Stepwise mutation of a nanobody against a virion structural protein

Target, a virion structural protein: MATNFKNALGTCGTAQAVAYTAPAGRGTVITSATFCNITDNSTPNVSVSVTSGGVTKHVLFKAMVPANGTLTLKPEAQIVLKPGDTLNVQASAAAAIDYVISATEL

Starting nanobody, numbered sequentially along its chain: QVQLQESGGGLVQAGGSLRLSCAASGTTFKNKLVGWYRQAPGKEREFVATIYLGWFINYADSVKGRFTISRDNAKNTVYLQMNSLKPEDTAVYYCAVHDVYKQEDDYWGQGTQVTVSS

Predicted starting complex, target first:
């Protein structure tokens, strides 16, 4: 079966932004997502959501990330994106939270 | 030890229907990508249909509207309902399973022959 492994890397901004788009014709399983606080002495929060068919719902809402800490979405969450769905990210502070998203496109 | 066993193949006249089954042992189909592929003599194996989580389903263009993939997790079985069969559907049909969270080879069944006469 022809599956594709993909990564998306970036830094969260203060506005909700797309971090991953499931490509046309392929469903996508989010196999891992990590959110690392790269500041020494602040505790920003991160929000993660899925947009599907014009509807947006949160997987994480204003989840606090301790200084030098990392928040990991557990594999049991089993986030699945239909073609064209997006996984979105937003942080409470700019330049504070890096993300690494791993996915398998079906 | 993972084993996939296809059944339900046979000889059928054009316009007829067959239902293929794929039963698994040594693994579960729940939370795995399961697919049907087919290979006609002298041709490469081609994609027919896949199912993930019971509702994430893809079909090859050549079978859309005629074939339906489904699953029964209690029986650890995936089905392919084939309607409006055509002579070009004649092939050996294979079941395959893939764990999307593991980087390992797919498991394949031994195949079941489907022959559609004109």

All structures and effects described here were predicted computationally, not measured, and may not reflect real binding.

Step 1. The binder bearing Leu33Lys was predicted to engage the target far less tightly than the starting design. Leu33, in CDR1, had packed against target Met1, and the mutant could not be placed reliably on the target. A charged side chain was probably a poor partner for the nonpolar methionine. The starting design was retained.

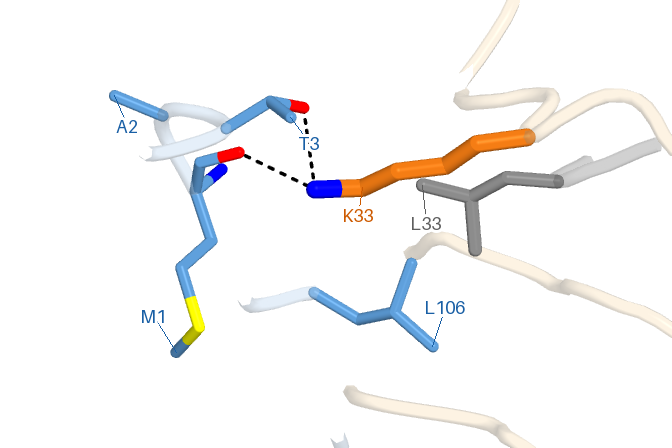
Leu33Lys, with the old side chain in gray, the new one in orange, and target Met1, Ala2, Thr3 and Leu106 in blue. The close-ups each come from a single predicted structure, whose polar contacts are dashed; only those that persist from model to model count as bonds in the text.

Step 2. For Gly35Leu/Val97Pro, the predicted change in binding was a large decrease from the starting design. Binder Gly35 (CDR1) and Val97 (CDR3) had only grazed target Met1, and the mutant had no dependable binding mode. Leucine may have crowded the site, or proline may have distorted the binder's backbone. Neither mutation was kept.

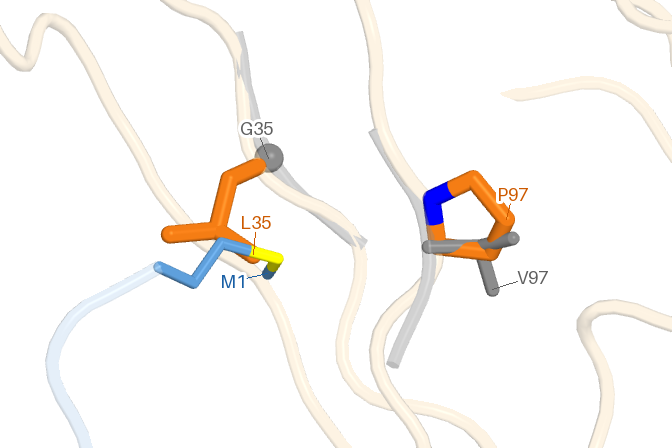
Gly35Leu/Val97Pro, superimposed on the earlier design's pose, beside target Met1.

Step 3. The mutations Asn58Tyr/His98Gln were introduced, and the computed outcome for binding was a decline. Binder Asn58 (CDR2) had made slight contact with target Gly25, as had binder His98 (CDR3) with target Met1 and Thr3. The mutant's placement was too uncertain for its contacts to explain the result. The starting design remained the best so far.

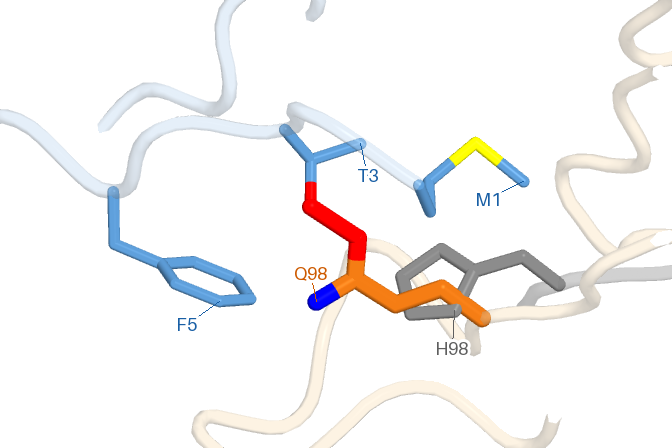
His98Gln, with target Met1, Thr3 and Phe5.

Step 4. With Asn58Arg/Tyr101Trp, predicted binding rose above that of the starting design. Binder Arg58 hydrogen-bonded to the backbone of target Ala2 and Leu106 and lay against target Arg26, despite their like charges. In CDR3, Tyr101 had contacted target Val29 and Thr31, whereas Trp101 covered Val29, Pro75, Gln78 and Val80, a largely nonpolar patch that plausibly suited the larger ring. In the framework, Tyr37 gained a hydrogen bond to the backbone of target Ala2, and Phe47 packed against that residue. Binder Val100 lost its backbone hydrogen bond with target Thr104, and binder Gln103 left target Phe5. Both mutations were carried forward, their separate contributions unresolved.

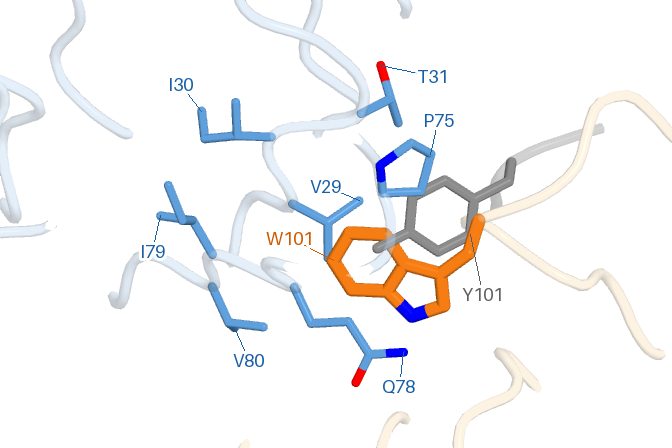
Tyr101Trp, with target residues including Val29, Thr31, Pro75, Gln78 and Val80.

Step 5. Thr50Val/His98Lys appeared to improve modelled binding over the best design so far. Binder Val50 (CDR2), like the threonine before it, only brushed target Met1. Binder Lys98 packed against target Met1 and Thr3, where histidine had scarcely reached Met1, while binder Trp101 lost contact with target Pro75. The longer lysine may have fitted the target's N-terminus better, although it was not tested alone. Both mutations were kept.

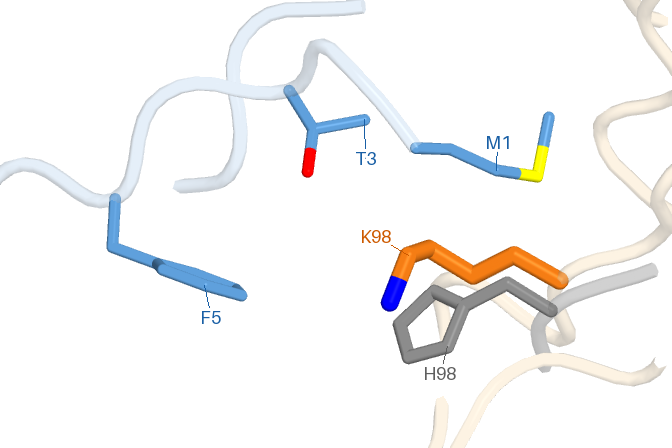
His98Lys, with target Met1, Thr3 and Phe5.

Step 6. The binder carrying Phe56Ile/Val100Thr was expected to hold the target much less tightly than the best design so far. Phe56 (CDR2) had spanned target Gly25, Arg26, Gly27, Pro83 and Leu106, whereas isoleucine met Gly27 and Val80. Val100 (CDR3) had rested on target Val29 and Leu106, but threonine made only glancing contacts, perhaps because its hydroxyl suited this nonpolar surface poorly. Binder Lys98 also lost target Met1, and binder Trp101 exchanged target Val80 for Pro75. The pair was discarded.

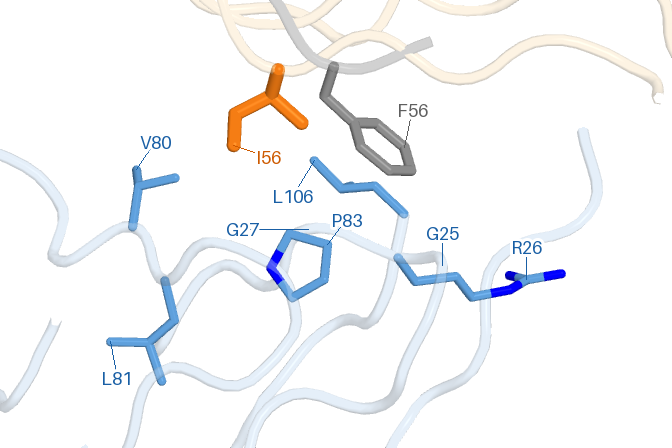
Phe56Ile, with target residues including Gly25, Arg26, Gly27, Val80, Pro83 and Leu106.

Step 7. The computed effect of Tyr52Met/Gln103Phe was a decrease in binding. Tyr52 (CDR2) had touched both Val29 and Leu106 of the target, but methionine retained only Leu106. Binder position 103 (CDR3) made no consistent contact before or after. The lost aromatic ring was therefore the likelier cause, though it was not isolated. Neither mutation was retained.

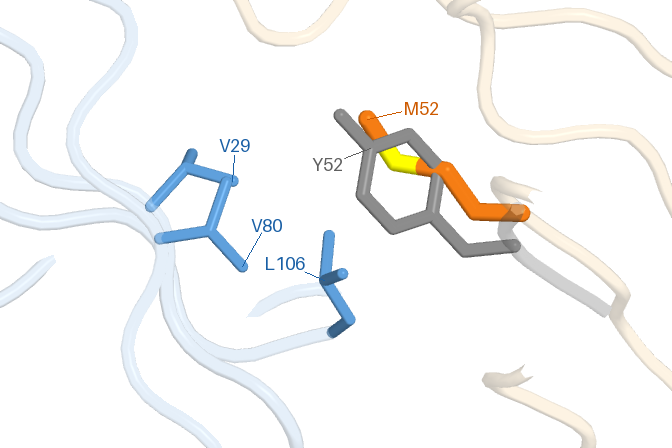
Tyr52Met, with target Val29, Val80 and Leu106.

Step 8. The binder received Val100Thr/Trp101Ser, and the predicted outcome was a steep decline in binding. Binder Thr100 kept target Val29 but lost Leu106. Binder Ser101 only skimmed target Glu76, where tryptophan had covered Val29, Gln78 and Val80, and binder Lys98 lost target Met1. The more polar CDR3 had probably given up too much hydrophobic packing. The pair was dropped.

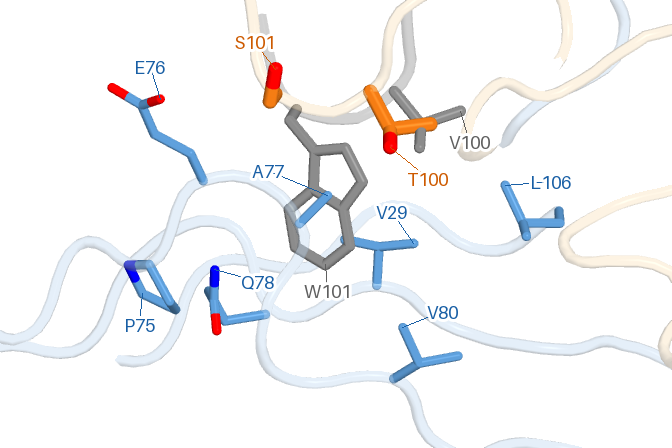
Val100Thr/Trp101Ser, with target residues including Val29, Glu76, Gln78, Val80 and Leu106.

Step 9. With Phe56His/Arg58Met, modelled binding fell far below that of the best design so far. The binder adopted a different pose, in which its His56 hydrogen-bonded to the backbone of target Gln78 and touched Val80, while its Met58 lay on target Val80 and Lys82. Their former packing around target Arg26 was gone, as were the arginine's hydrogen bonds, which a methionine side chain cannot donate. Either mutation could have been responsible, and neither was kept.

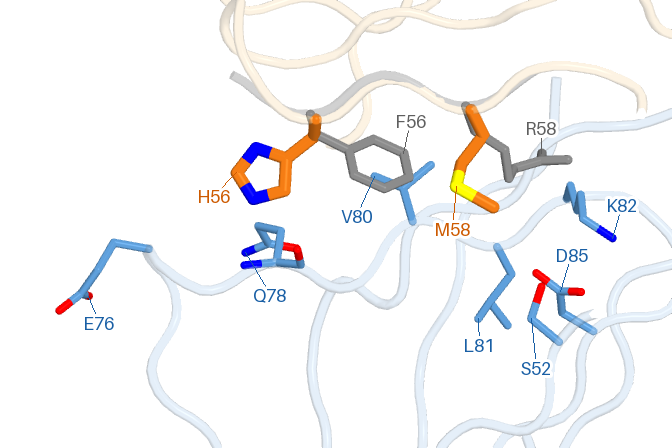
Phe56His/Arg58Met, with the old binder superimposed on the new pose, near target Gln78, Val80 and Lys82.

Step 10. Leu33Ala/Val100Leu appeared to impair predicted binding. Both positions kept their target partners, Met1 and Leu106 for binder Ala33, and Val29 and Leu106 for binder Leu100. Binder Val50 gained target Leu106, but binder Arg58 lost its hydrogen bonds to the target backbone and binder Ala96 lost target Met1. The altered side-chain sizes may have disturbed the neighbouring fit. The pair was set aside.

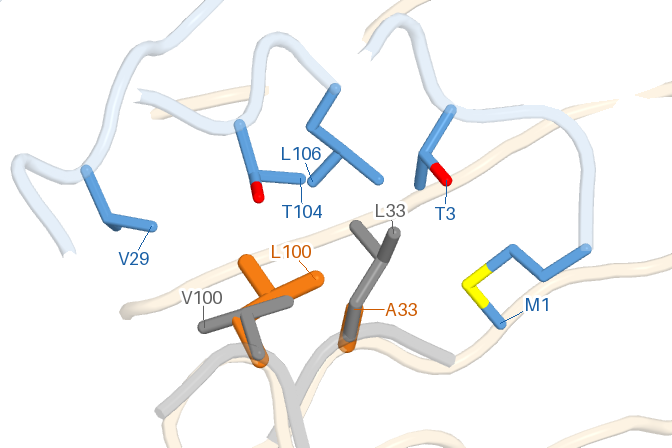
Leu33Ala/Val100Leu, with target Met1, Thr3, Val29, Thr104 and Leu106.

Step 11. The binder bearing Phe56Ile alone was predicted to engage the target more tightly than the best design so far. Isoleucine retained target Gly27 but gave up Gly25, Arg26, Pro83 and Leu106, so the contacts did not explain the gain. Because this design differed from that of step 6 only at position 100, the large loss there pointed to Val100Thr, at least alongside Ile56. Phe56Ile was carried forward.

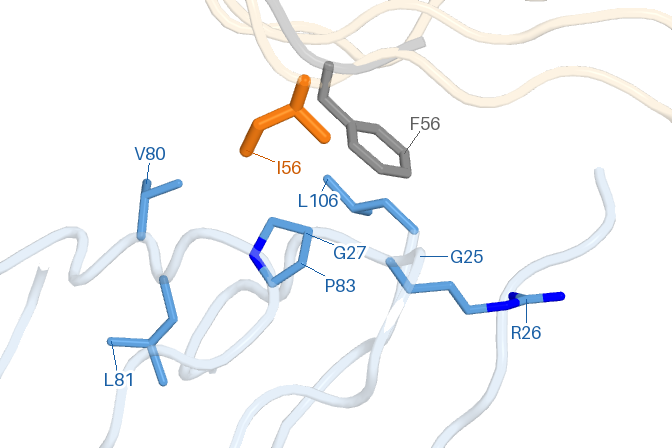
Phe56Ile, with target residues including Gly25, Arg26, Gly27, Pro83 and Leu106.

Step 12. For Tyr52Lys, the expected change in binding was a large decrease. Binder Tyr52 had bridged target Val29, Val80 and Leu106, whereas lysine reached only Leu106. A flexible, charged chain was presumably a poor substitute for a broad ring on this hydrophobic cluster. Tyrosine was retained.

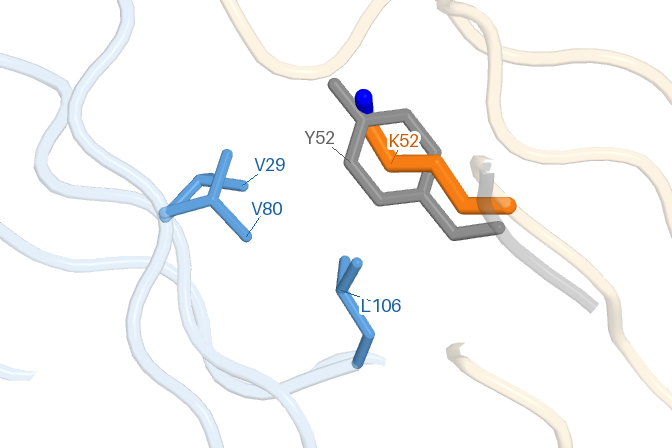
Tyr52Lys, with target Val29, Val80 and Leu106.

Step 13. The mutation Val50Ser was made, and computed binding was essentially unchanged. Binder Val50 had marginal contact with target Met1 and serine had no lasting contact, while binder Phe47 picked up target Ala2. Position 50 thus seemed to contribute little, which hinted that His98Lys had mattered more in step 5. Valine stayed in place.

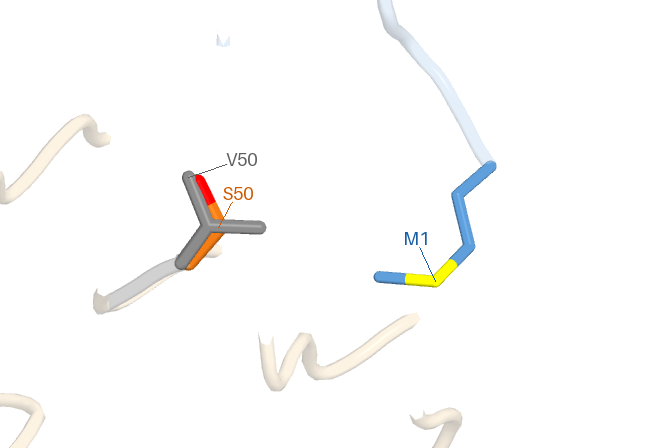
Val50Ser, with target Met1.

Step 14. With Trp101Ser on the binder, predicted binding was sharply down against the best design so far. Tryptophan had covered target Val29, Gln78 and Val80, but serine hardly reached Gln78. A new hydrogen bond from binder Tyr52 to target Gln78 and packing of binder Ile56 on target Val80 did not compensate. This single mutation suggested that the large ring was a major anchor, and Trp101 was kept.

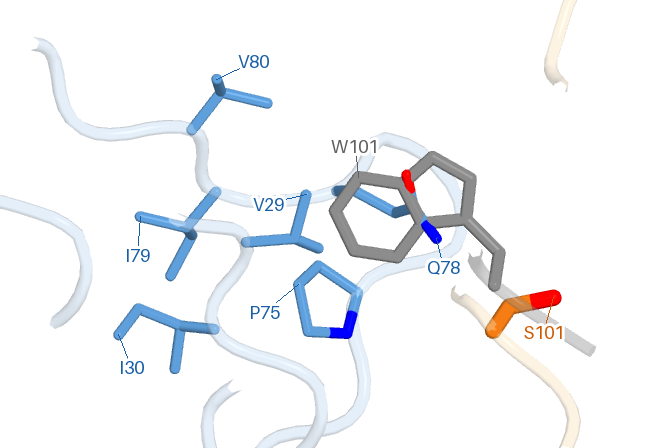
Trp101Ser, with target residues including Val29, Pro75, Gln78 and Val80.

Step 15. Leu33Gly/Arg58Val appeared to impair modelled binding severely. Binder Leu33 had packed against target Met1 and Leu106, and binder Arg58 had hydrogen-bonded to the backbone of target Ala2 and Leu106. No trustworthy pose emerged for the mutant, possibly because glycine offered no side chain for packing and valine no side-chain hydrogen bonds. Both mutations were discarded.

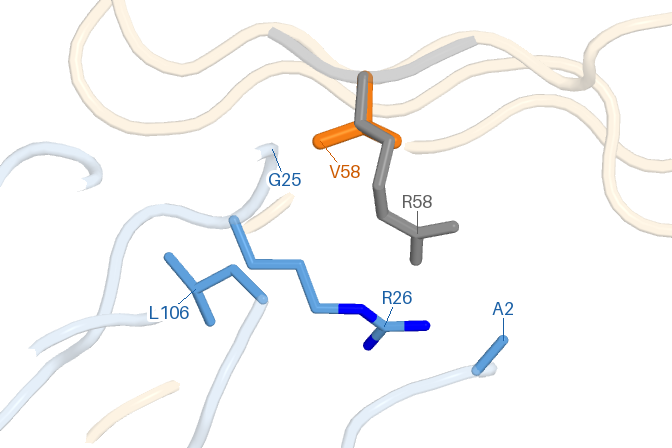
Arg58Val, superimposed on the earlier design's pose, with target Ala2, Gly25, Arg26 and Leu106.

Step 16. The binder carrying Arg58Asp/Trp101Leu was computed to bind less tightly than the best design so far. Binder Asp58 formed a salt bridge with target Arg26 but lacked the arginine's hydrogen bonds to the target backbone. Binder Leu101 met target Thr31 and Gln78, leaving Val29 and Val80. Among other rearrangements, binder Val100 regained its backbone hydrogen bond with target Thr104, while binder Leu33, Tyr37 and Tyr52 lost their links to target Leu106, Ala2 and Val80, respectively. Charge complementarity apparently did not offset the combined losses, and the pair was dropped.

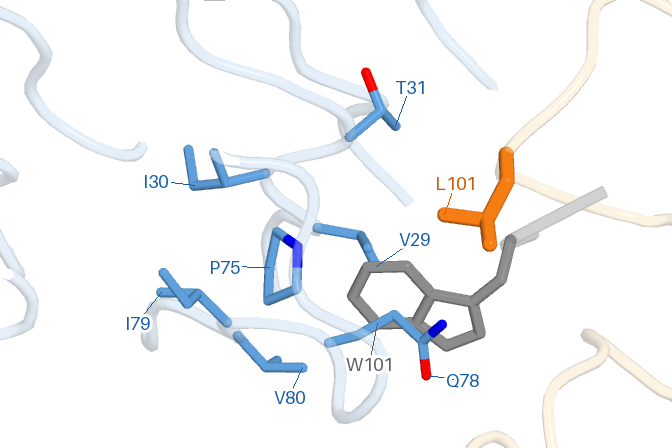
Trp101Leu, with target residues including Val29, Thr31, Gln78 and Val80.

Step 17. The predicted effect of Tyr52Thr was a large decrease in binding. Threonine kept target Leu106 but lost Val29 and Val80, and the pose shifted. Methionine, lysine and threonine had all failed to contact target Val29, suggesting that this position needed the size and shape of the ring. Binder Tyr52 was retained.

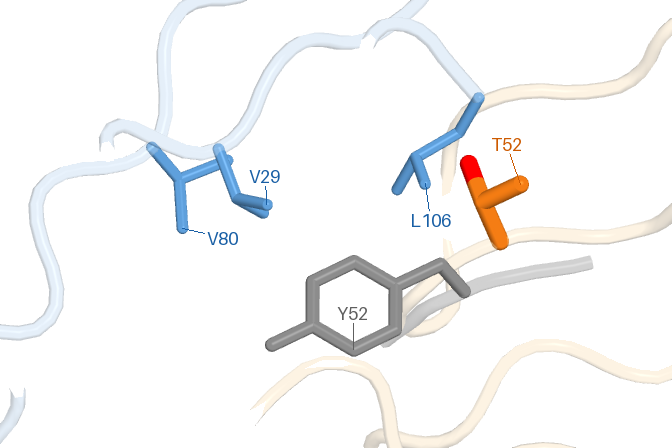
Tyr52Thr, with target Val29, Val80 and Leu106.

Step 18. Asp106Trp was introduced into the binder, and the expected outcome was a steep decline in binding. Asp106 (CDR3) had packed against target Met1 and hydrogen-bonded to its backbone, whereas tryptophan lay on target Ala2. Binder Leu33 and Tyr37 lost Met1, and Tyr37 lost its hydrogen bond to Ala2. The bulky ring probably unseated the target's N-terminus, outweighing gains such as a hydrogen bond from binder Lys98 to target Thr3. The mutation was not kept.

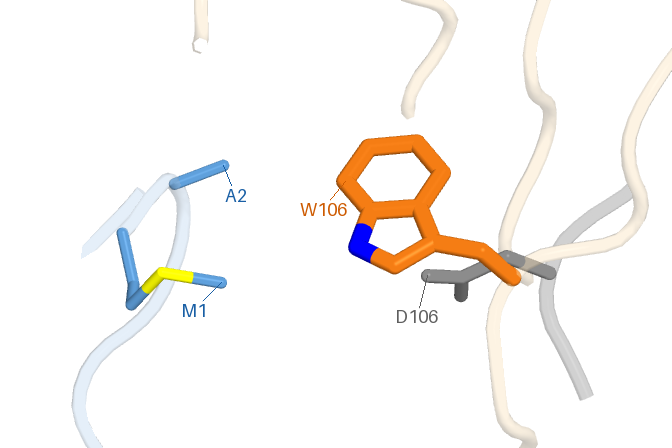
Binder Asp106Trp, with target Met1 and Ala2.

Step 19. With Trp55Glu/Asp106Met, computed binding dropped far below that of the best design so far. Trp55 (CDR2) had rested on target Val80 and Lys82, but glutamate only grazed Lys82 despite its opposite charge. Binder Met106 still packed against target Met1, without the hydrogen bond. Binder Tyr37 lost its bond to target Ala2, and binder Ala96 lost target Met1. Either mutation may have contributed, and both were discarded.

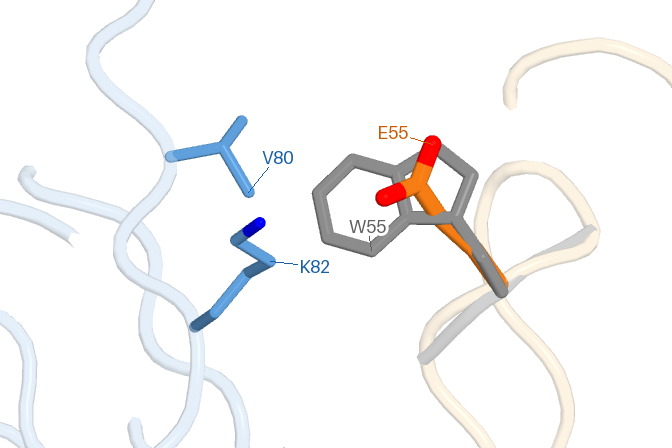
Trp55Glu, with target Val80 and Lys82.

The best design overall came from step 11 and carried Thr50Val/Phe56Ile/Asn58Arg/His98Lys/Tyr101Trp. It was predicted to bind far better than the starting design, with moderate confidence in the modelled interface.

Final nanobody: QVQLQESGGGLVQAGGSLRLSCAASGTTFKNKLVGWYRQAPGKEREFVAVIYLGWIIRYADSVKGRFTISRDNAKNTVYLQMNSLKPEDTAVYYCAVKDVWKQEDDYWGQGTQVTVSS

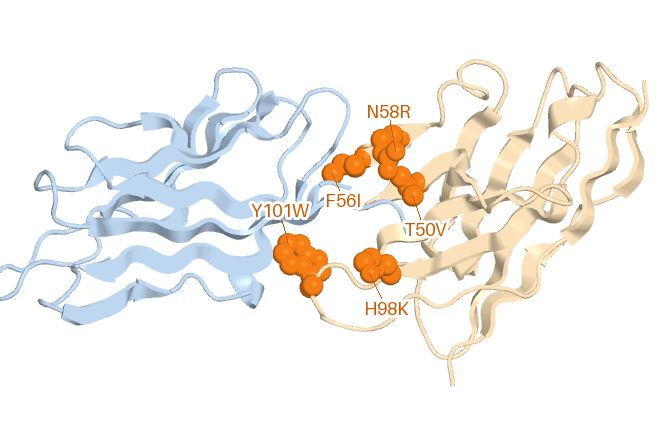
The whole final complex, with the target in pale blue, the binder in pale orange and the side chains that differ from the start as orange spheres.

The predictions favored a binder that covered the target's hydrophobic Val29, Val80 and Leu106 with aromatic and aliphatic side chains. The clearest requirements were the rings of binder Tyr52 and Trp101, where single mutations to non-aromatic residues caused large predicted losses. Nonpolar valine was preferred to threonine at binder position 100. Binder Trp55 extended this surface to target Lys82, although it was never changed alone.

The predictions also favored a close fit around the target's N-terminal Met1, supplied by binder Leu33, Tyr37, Ala96 and Asp106. This site appeared to want a leucine-sized nonpolar side chain at position 33 and a small hydrogen-bond acceptor at position 106. Binder Arg58 added a long donor that reached the backbone of target Ala2 and Leu106, though its support came only from paired mutations, as did that for binder Lys98. Isoleucine was preferred to phenylalanine at binder position 56, and position 50 accepted either valine or serine.

The changes to avoid, by these predictions, were lysine at binder positions 33 or 52, small polar residues at 52, 100 or 101, and a bulky ring at 106. Designs that gave up existing packing or hydrogen bonds while placing an acidic residue near target Arg26 or Lys82 were also disfavored.